The target is an NmrA-like domain-containing protein from bacteria, and the sequence shown may be just one domain of it. The site spans a strand near its N-terminus, neighbouring helices and several loops.

Target sequence: MPYTIVRSTQFFEFLGGIADSSAIGNVIRISPGLFQPIASDDVAAFVADAALAAPKNGIVEIAGPERGPFNEIVARYLKAAGDPREVVRDPDARYFGGKVDDRSLVPLGDARLGRIGFDEWFRRSREGA

Starting binder, a 91-residue minibinder: DEEDRELIAEVILPFDAKTEEYGYGNPLVLEIYDDNTIEAYAYRNEEYSPYSYEDVVKIKKRLIRLIAKILKSKGVNFTEGEKDISKEELQ

Structure prediction before any mutation:
């Protein structure tokens, strides 16, 4: 049956949970592997487009507009949120049991990129309820 | 009702291509049907999920609302799926 599969990278909205689940006391260990988080608003827009488009019989990958080291993105979030916990760069840290390298958490081929980066997402998150 | 409609899009969120080796599941799946319904399934592998139950439910509700709003703005009225959405969310 013809249909479209949309696969996304992790959501910006998950950064708090990611930090909390990676914490031992005031220390948070995160791999430096590449990470490319997407805002849920961008995900909704891509899904709506897929629902209206002709079926592709395949996978459309989507990701946020900013690719960077996972540890640095988590640290950026904690600093913006006023969270004093230390993010330690740990190349051996796993993402919930899975290995993390520069290929683990980002699209490996063509992907459609969202328009909402970290700063805009964070600003919206502080305004919304 | 479900047997009389056809799936036209399936969304797997978030994408995690490299963790399939370790049995990671996607925490949220959306299914879009040709009768203009959206159903959402939240799956949590307690061992391998960074997401609290509350966070998954909140994001699921937000996504469905946003998708329906966007589609309505484009002239397509969508109905949220009613059955078993909350049953797909594990505690």
């Amino acid at each position: 049956m013809p249909y479209t599969i949309v696969r996304s990278t992790q959501f910006f909205e998950f950064l708090g949970g990611i930090a909390d689940s990676s914490a031992i006391g005031n220390v948070i260990r995160i791999s430096p592997g590449l990470f490319q988080p997407i805002a849920s608003d961008d995900v909704a827009a891509f899904v709506a487009d897929a629902a209206l488009a002709a079926p592709k019989n395949g996978i459309v990958e989507i990701a946020g507009p900013e690719r960077g080291p996972f540890n640095e993105i988590v640290a950026r979030y904690l600093k913006a949120a006023g969270d004093p916990r230390e993010v330690v760069r740990d190349p051996d840290a796993r993402y919930f049991g899975g290995k993390v390298d520069d290929r683990s958490l980002v699209p490996l081929g063509d992907a459609r990129l969202g328009r909402i980066g970290f700063d805009e997402w964070f600003r919206r998150s502080r305004e919304g309820a | 009702d479900e047997e009389d409609r056809e799936l036209i899009a399936e969304v797997i969120l978030p994408f995690d291509a490299k963790t399939e080796e370790y049995g990671y599941g996607n925490p949220l799946v959306l299914e879009i049907y040709d009768d203009n319904t959206i159903e959402a399934y939240a799956y949590r592998n307690e061992e391998y999920s960074p997401y609290s139950y509350e966070d998954v439910v909140k994001i699921k509700k937000r996504l469905i609302r946003l998708i329906a709003k966007i589609l309505k703005s484009k002239g397509v009225n969508f109905t949220e799926g009613e059955k078993d959405i909350s049953k797909e969310e594990l505690q």

Every structure and every effect on binding here is computed, not measured. Each round mutates the incumbent, the best binder so far, and is judged against it.

Q: Is it bad news for predicted binding to put arginine in place of Glu6, lysine in place of Tyr22, methionine in place of Arg62 and phenylalanine in place of Leu63?

A: Yes, it is, and the incumbent stays. Methionine cannot keep the binder helix's salt bridge to target Asp41 or its hydrogen bond to Ser40. Phe63 loses the target's Ser40 and Ala44, and both loop mutations shed contacts too.

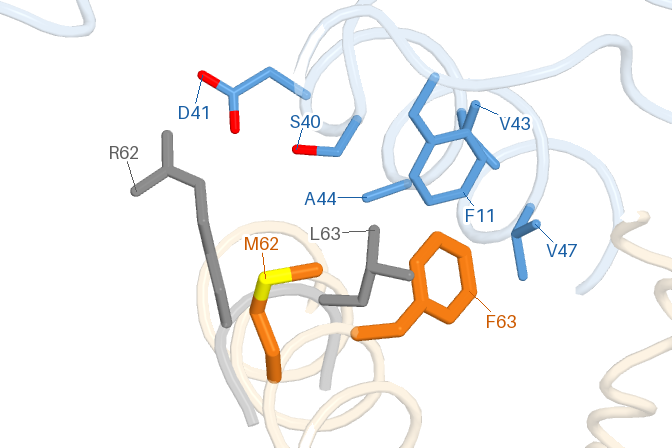
Phenylalanine in place of Leu63 and methionine in place of Arg62 near target Phe11, Ser40 and Asp41, with old side chains gray, new ones orange and target residues blue. Dashes in these pictures mark polar contacts in a single prediction; some don't hold up in repeat predictions, and the text doesn't count them.

Q: How do glutamate in place of Ile12 and phenylalanine in place of Tyr51 affect the modelled bound state?

A: It is stabilised, and both are kept. Glu12, on the binder's first strand, retains the backbone pairing with target Val6 and Ser8 and adds a salt bridge to Arg7. In a binder loop, Phe51 trades a hydrogen bond to target Tyr95 for packing against Phe96. Either could be responsible.

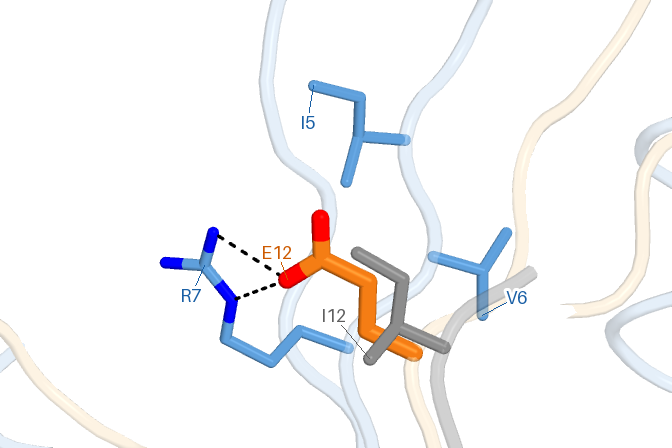
Glutamate in place of Ile12, with target Ile5, Val6 and Arg7.

Q: Which way does predicted binding move with arginine in place of Glu10, glycine in place of Asp16 and proline in place of Ala17?

A: Upward, and all three carry forward. Binder positions 10 and 16 keep their contacts, while Pro17 reaches beyond target Tyr95 to Phe96 and Ser104. The binder's Phe15 and Tyr48 also meet target Phe96, suggesting a better-seated loop.

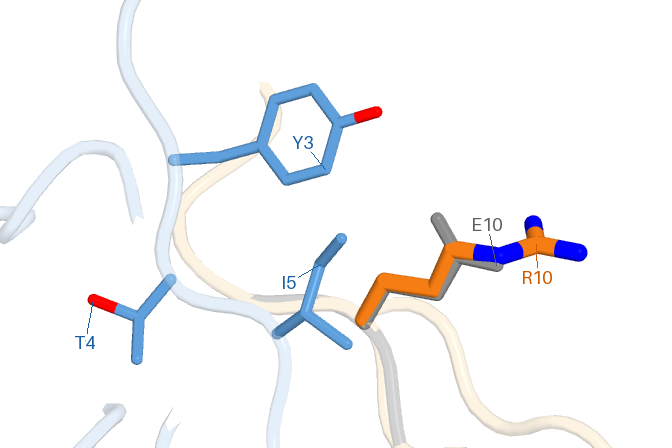
Arginine in place of Glu10, with target Tyr3, Thr4 and Ile5.

Q: Are glutamate in place of Arg10, glutamate in place of Lys18 and isoleucine in place of Leu63 bad news for modelled binding?

A: Yes, very bad, so they are dropped. The binder's loop lysine had a salt bridge to target Glu61 and hydrogen bonds to the backbone of Ser104 and Val106; reversing its charge plausibly explains their loss. Glu10 leaves target Tyr3, and Ile63 leaves Val43 and Ala44.

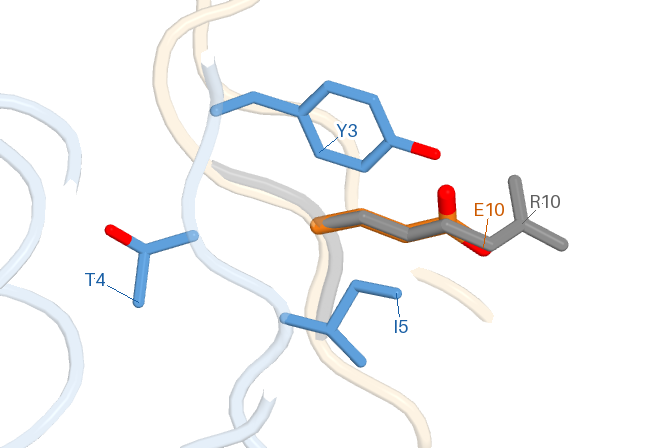
Glutamate in place of Arg10, with target Tyr3, Thr4 and Ile5.

Q: What do aspartate in place of Phe15, leucine in place of Tyr22 and lysine in place of Ile67 do to the computed bound state?

A: It is greatly destabilised, and the incumbent stands. The complex cannot be modelled reliably, so the new contacts are unknown. Phe15 lay against target Phe14 and Phe96, Ile67 against Ala44 and Val47, and charges may suit those greasy surfaces poorly. Leucine also lacks the hydroxyl Tyr22 could offer to target Gly97.

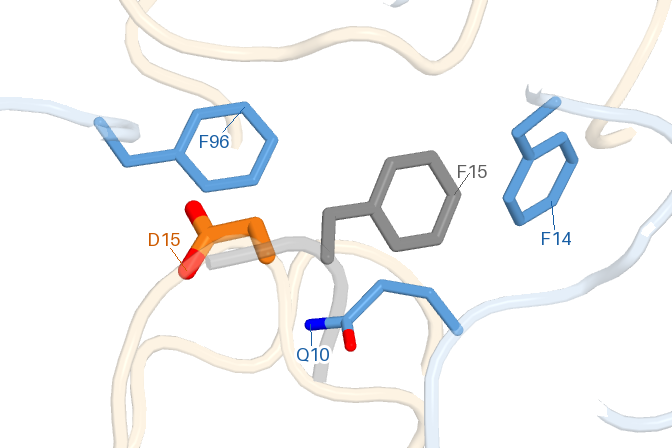
Aspartate in place of Phe15, with target Gln10, Phe14 and Phe96.

Q: In which direction does predicted binding go with valine in place of Leu13, serine in place of Gly16, serine in place of Pro17 and valine in place of Ile59?

A: Downward, and none is kept. Ser17 hydrogen-bonds to target Ser104 but gives up proline's packing on Tyr95 and Phe96. Ser16 loses the bond to target Gln10, and Val59 slips off Phe14. Val13 still touches target Phe11, so the loop seems the likelier cause.

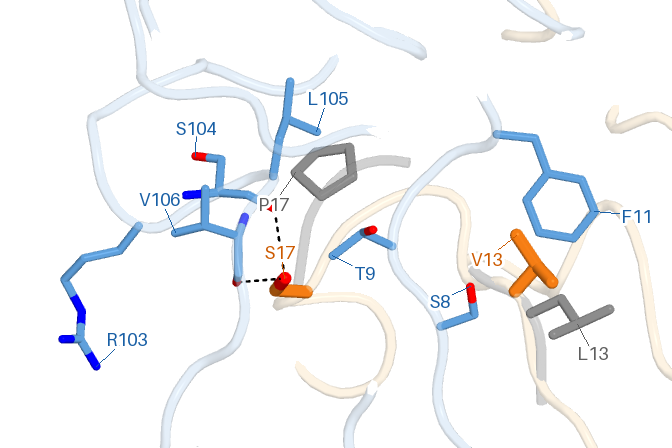
Serine in place of Pro17 and valine in place of Leu13 near target Phe11 and Ser104, with the old binder laid onto the new pose.

Q: Is it bad news for computed binding to have histidine in place of Leu7, phenylalanine in place of Leu13, proline in place of Gly16 and methionine in place of Phe51?

A: Yes, and the incumbent remains. Phe13 gains contacts, but proline has no backbone NH, and position 16 loses its bond to target Gln10. Met51 misses target Phe96, and His7 only grazes Tyr3.

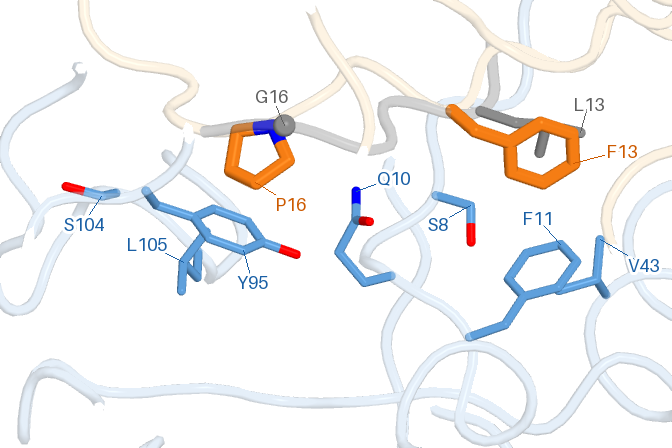
Phenylalanine in place of Leu13 and proline in place of Gly16, with target Gln10, Phe11 and Tyr95.

Q: How would you describe the modelled bound state with phenylalanine in place of Leu7 and aspartate in place of Glu12?

A: Essentially unaltered, so neither is adopted. The shorter acid still forms the salt bridge to target Arg7. It loses packing on target Ile5, which the binder's Phe7 picks up.

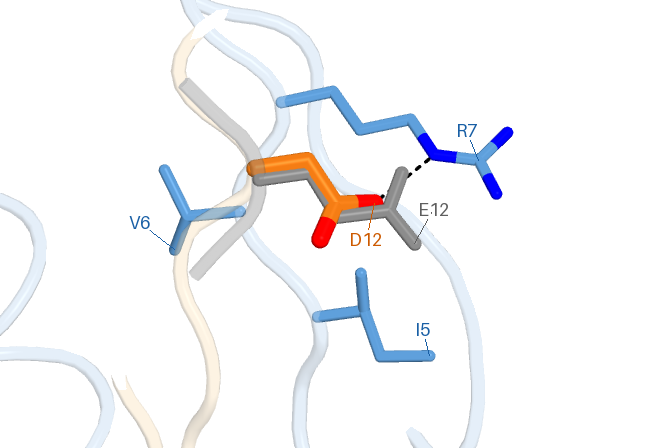
Aspartate in place of Glu12, with target Ile5, Val6 and Arg7.

Q: Where does predicted binding head with aspartate in place of Ser49, aspartate in place of Phe51 and valine in place of Ile67?

A: Downward, leaving the incumbent in place. Val67 keeps its partners, but the binder loop from Tyr48 to Asp51 comes away from target Phe96. Carboxylates are probably too costly to bury against an aromatic ring.

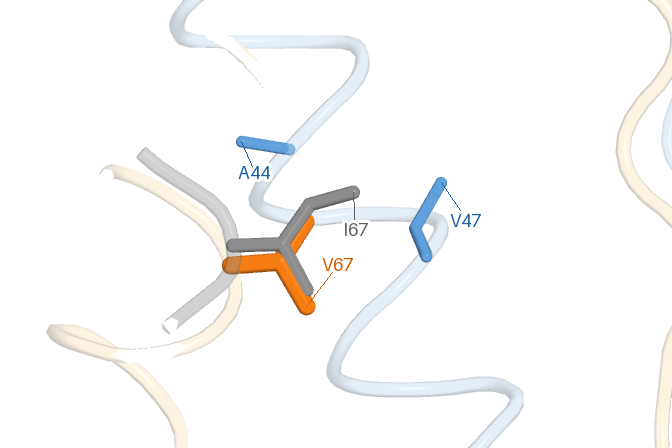
Valine in place of Ile67, with target Ala44 and Val47.

Q: Do isoleucine in place of Leu7, isoleucine in place of Val11, tyrosine in place of Phe51 and isoleucine in place of Leu66 spell bad news for modelled binding?

A: Yes, very bad, and they are discarded. Tyr51 loses target Phe96 and Ile7 loosens from Tyr3, while Ile11 and Ile66 keep their partners. These modest changes do not explain so large a drop.

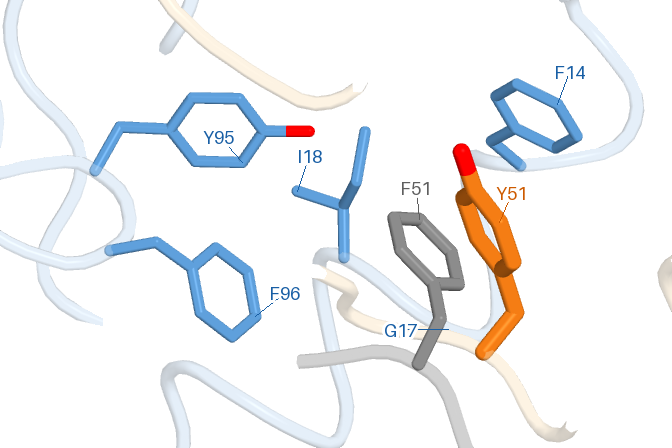
Tyrosine in place of Phe51, with target Phe14, Tyr95 and Phe96.

Q: What happens to the computed bound state with threonine in place of Ala9, asparagine in place of Pro17, glycine in place of Tyr48 and isoleucine in place of Leu63?

A: It is destabilised, so nothing carries forward. Removing the rings at binder positions 17 and 48 strips packing from target Phe96. Ile63 again loses target Val43 and Ala44, while position 9 remains marginal.

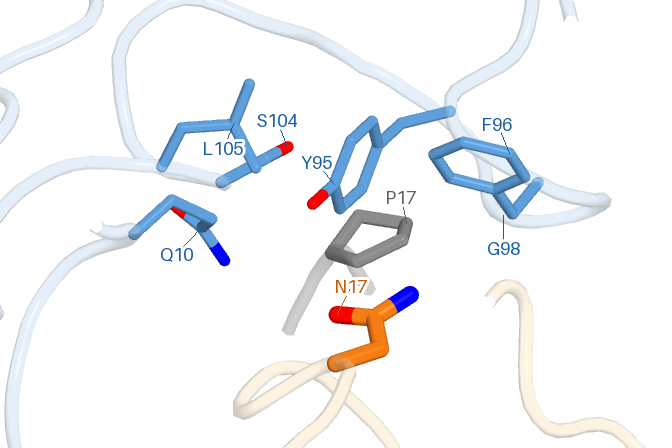
Asparagine in place of Pro17, with target Tyr95, Phe96 and Ser104.

Q: Which way do serine in place of Val11, threonine in place of Gly16 and arginine in place of Tyr22 shift predicted binding?

A: Neither way, and the incumbent holds. Ser11 has little contact with target Val6 and Val47. Thr16 and Arg22 both reach target Phe96, however, and Thr16 bonds to Gln10, so gains may offset losses.

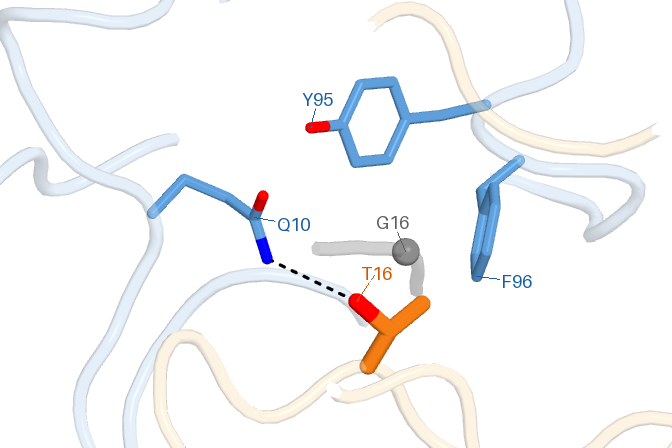
Threonine in place of Gly16, with target Gln10, Tyr95 and Phe96.

Q: Are valine in place of Ala9, tyrosine in place of Asn26 and aspartate in place of Glu39 bad news for computed binding?

A: No, they are good news, and all are kept. The larger Val9 reaches from the binder's strand to target Ala50 and Ala51, and Tyr26 brings another loop onto Phe96. Position 39 stays out of contact, so the added nonpolar packing is the likely reason.

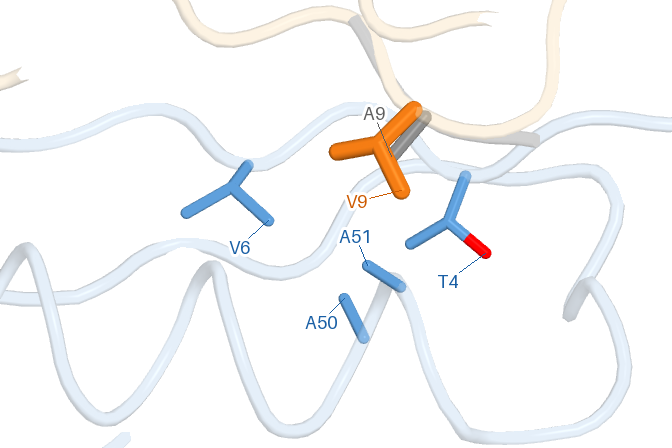
Valine in place of Ala9, with target Ala50 and Ala51.

Q: How does the modelled bound state respond to glutamate in place of Phe15 and tyrosine in place of Leu71?

A: It is destabilised, and both are dropped. Tyr71, on the binder's helix, adds target Ala51. Glu15 loses target Phe14 and the backbone bond to Tyr95, making it the likelier cause.

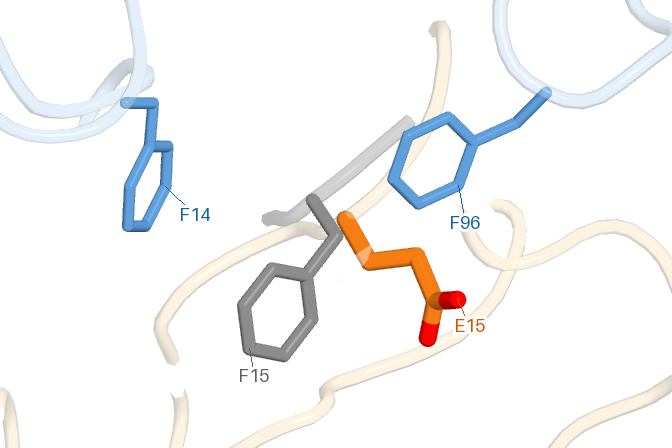
Glutamate in place of Phe15, with target Phe14 and Phe96.

Q: What direction does predicted binding take with lysine in place of Phe15, leucine in place of Gly16 and isoleucine in place of Phe51?

A: No clear direction, so the incumbent stays. Lys15 leaves the aromatic patch and bonds to target Ser8, Gln10 and the backbone of Arg103 and Val106, which the acids were not seen to do. This may compensate as Leu16 loosens from target Gln10, Ile51 loses Phe96 and the binder's Lys18 loses its backbone bonds.

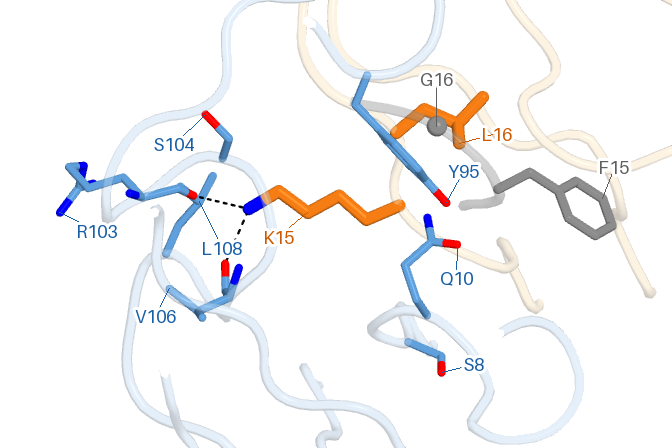
Lysine in place of Phe15 and leucine in place of Gly16 near target Gln10, Arg103 and Val106, with the old binder laid onto the new pose.

Q: Is it bad news for modelled binding to put leucine in place of Glu12, serine in place of Tyr48 and valine in place of Leu66?

A: Yes, and none is adopted. Leu12 preserves the strand pairing but cannot form a salt bridge with target Arg7. The small Ser48 scarcely reaches target Phe96, and Val66 exchanges Ser40 and Asp41 for Ala44.

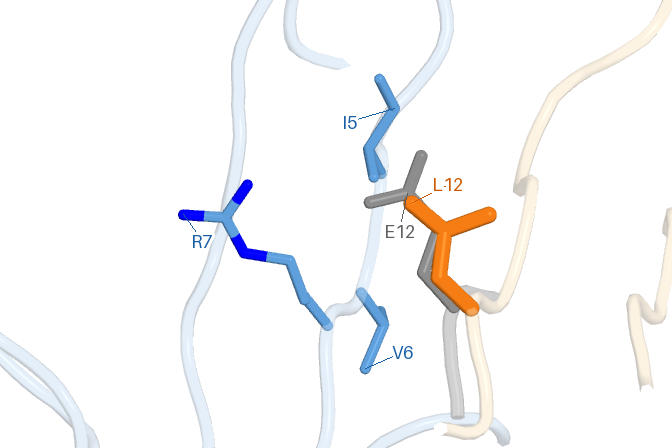
Leucine in place of Glu12, with target Ile5, Val6 and Arg7.

Q: How do lysine in place of Val11, valine in place of Ile32 and methionine in place of Tyr48 affect the computed bound state?

A: It is strongly destabilised, and the incumbent stands. Lys11 gains contacts, but placing a charge among target Val6, Val43 and Val47 is probably expensive. Met48 largely loses target Phe96, and position 32 stays peripheral.

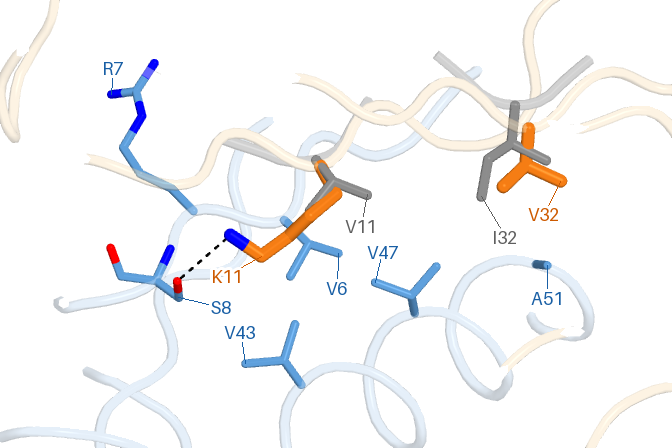
Lysine in place of Val11 and valine in place of Ile32, with target Val6, Val43 and Val47.

Q: Which way does predicted binding go with valine in place of Leu13, leucine in place of Ile32, glutamate in place of Ile59 and aspartate in place of Glu82?

A: Upward, and all four carry forward. Leu32, on the binder's second strand, now rests against target Val47, and the binder's Leu71 gains Ala51. Yet Val13 loses target Phe14, Glu59 loses Phe11 and Asp82 makes no lasting contact, so the contacts only partly explain the gain.

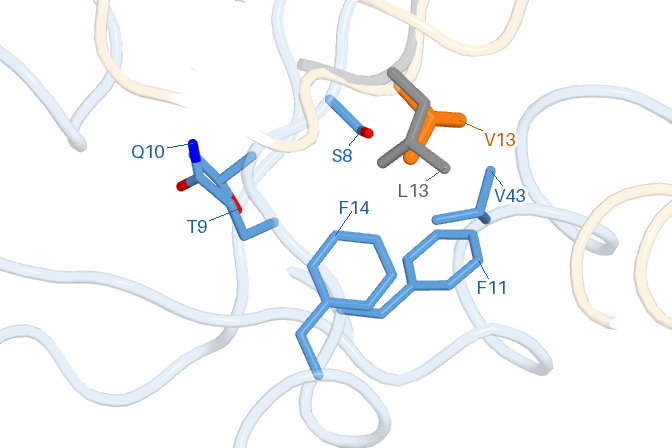
Valine in place of Leu13, with target Phe11, Phe14 and Val43.

Q: Are threonine in place of Val11, glutamate in place of Lys18, histidine in place of Ser49 and methionine in place of Leu63 bad news for modelled binding?

A: Yes, so they are dropped. Thr11, His49 and Met63 keep their partners. Glu18 again lets go of the target loop, here Ser104, Val106 and Leu108, making it the main suspect.

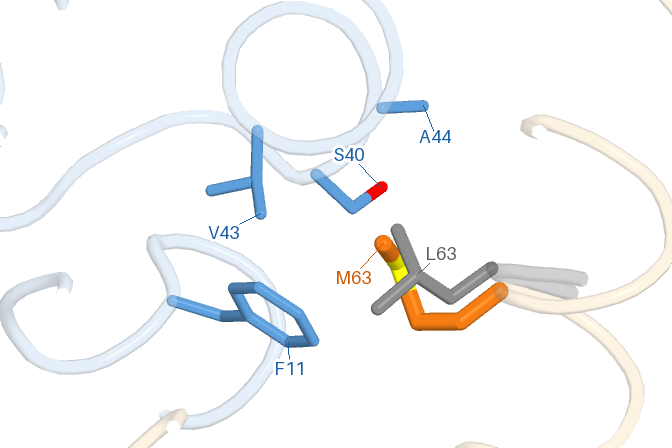
Methionine in place of Leu63, with target Phe11, Ser40, Val43 and Ala44.

The best design overall comes from round 18 and includes the mutations from rounds 2, 3 and 13. It is predicted to bind far better than the start, with a confidently modelled interface.

Final binder: DEEDRELIVRVEVPFGPKTEEYGYGYPLVLELYDDNTIDAYAYRNEEYSPFSYEDVVKEKKRLIRLIAKILKSKGVNFTEGDKDISKEELQ

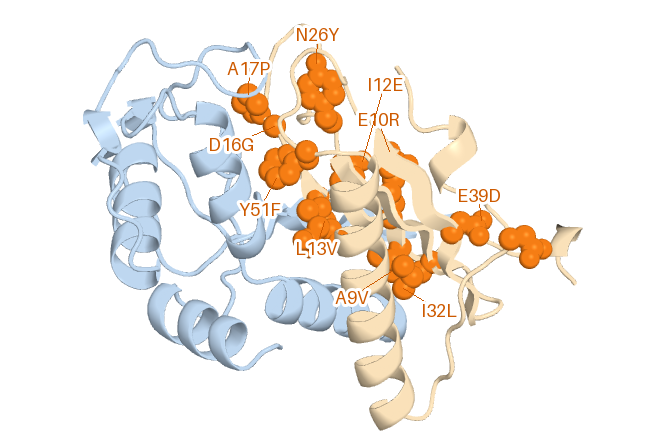
The final complex, with the target pale blue, the binder pale orange and side chains that differ from the start as orange spheres.

Since mutations come in groups, individual preferences are inferences. The predictions favor a binder strand paired with target Thr4, Val6 and Ser8, carrying an acid at position 12 for target Arg7 and small nonpolar side chains at 9 and 11. They favor rings around target Phe14 and Phe96, supplied by the binder's Phe15, Pro17, Tyr26, Tyr48 and Phe51, with Lys18 holding the target loop at Ser104 to Leu108. Against the target helix from Val43 to Leu52, they favor aliphatic side chains: the binder's Leu32, Leu63, Ile67, Ile70 and Leu71.

The changes to avoid, on these predictions, are acids at binder positions 15, 18 and 51, lysine at 11 or 67, and replacing Pro17, Tyr48 or Leu63.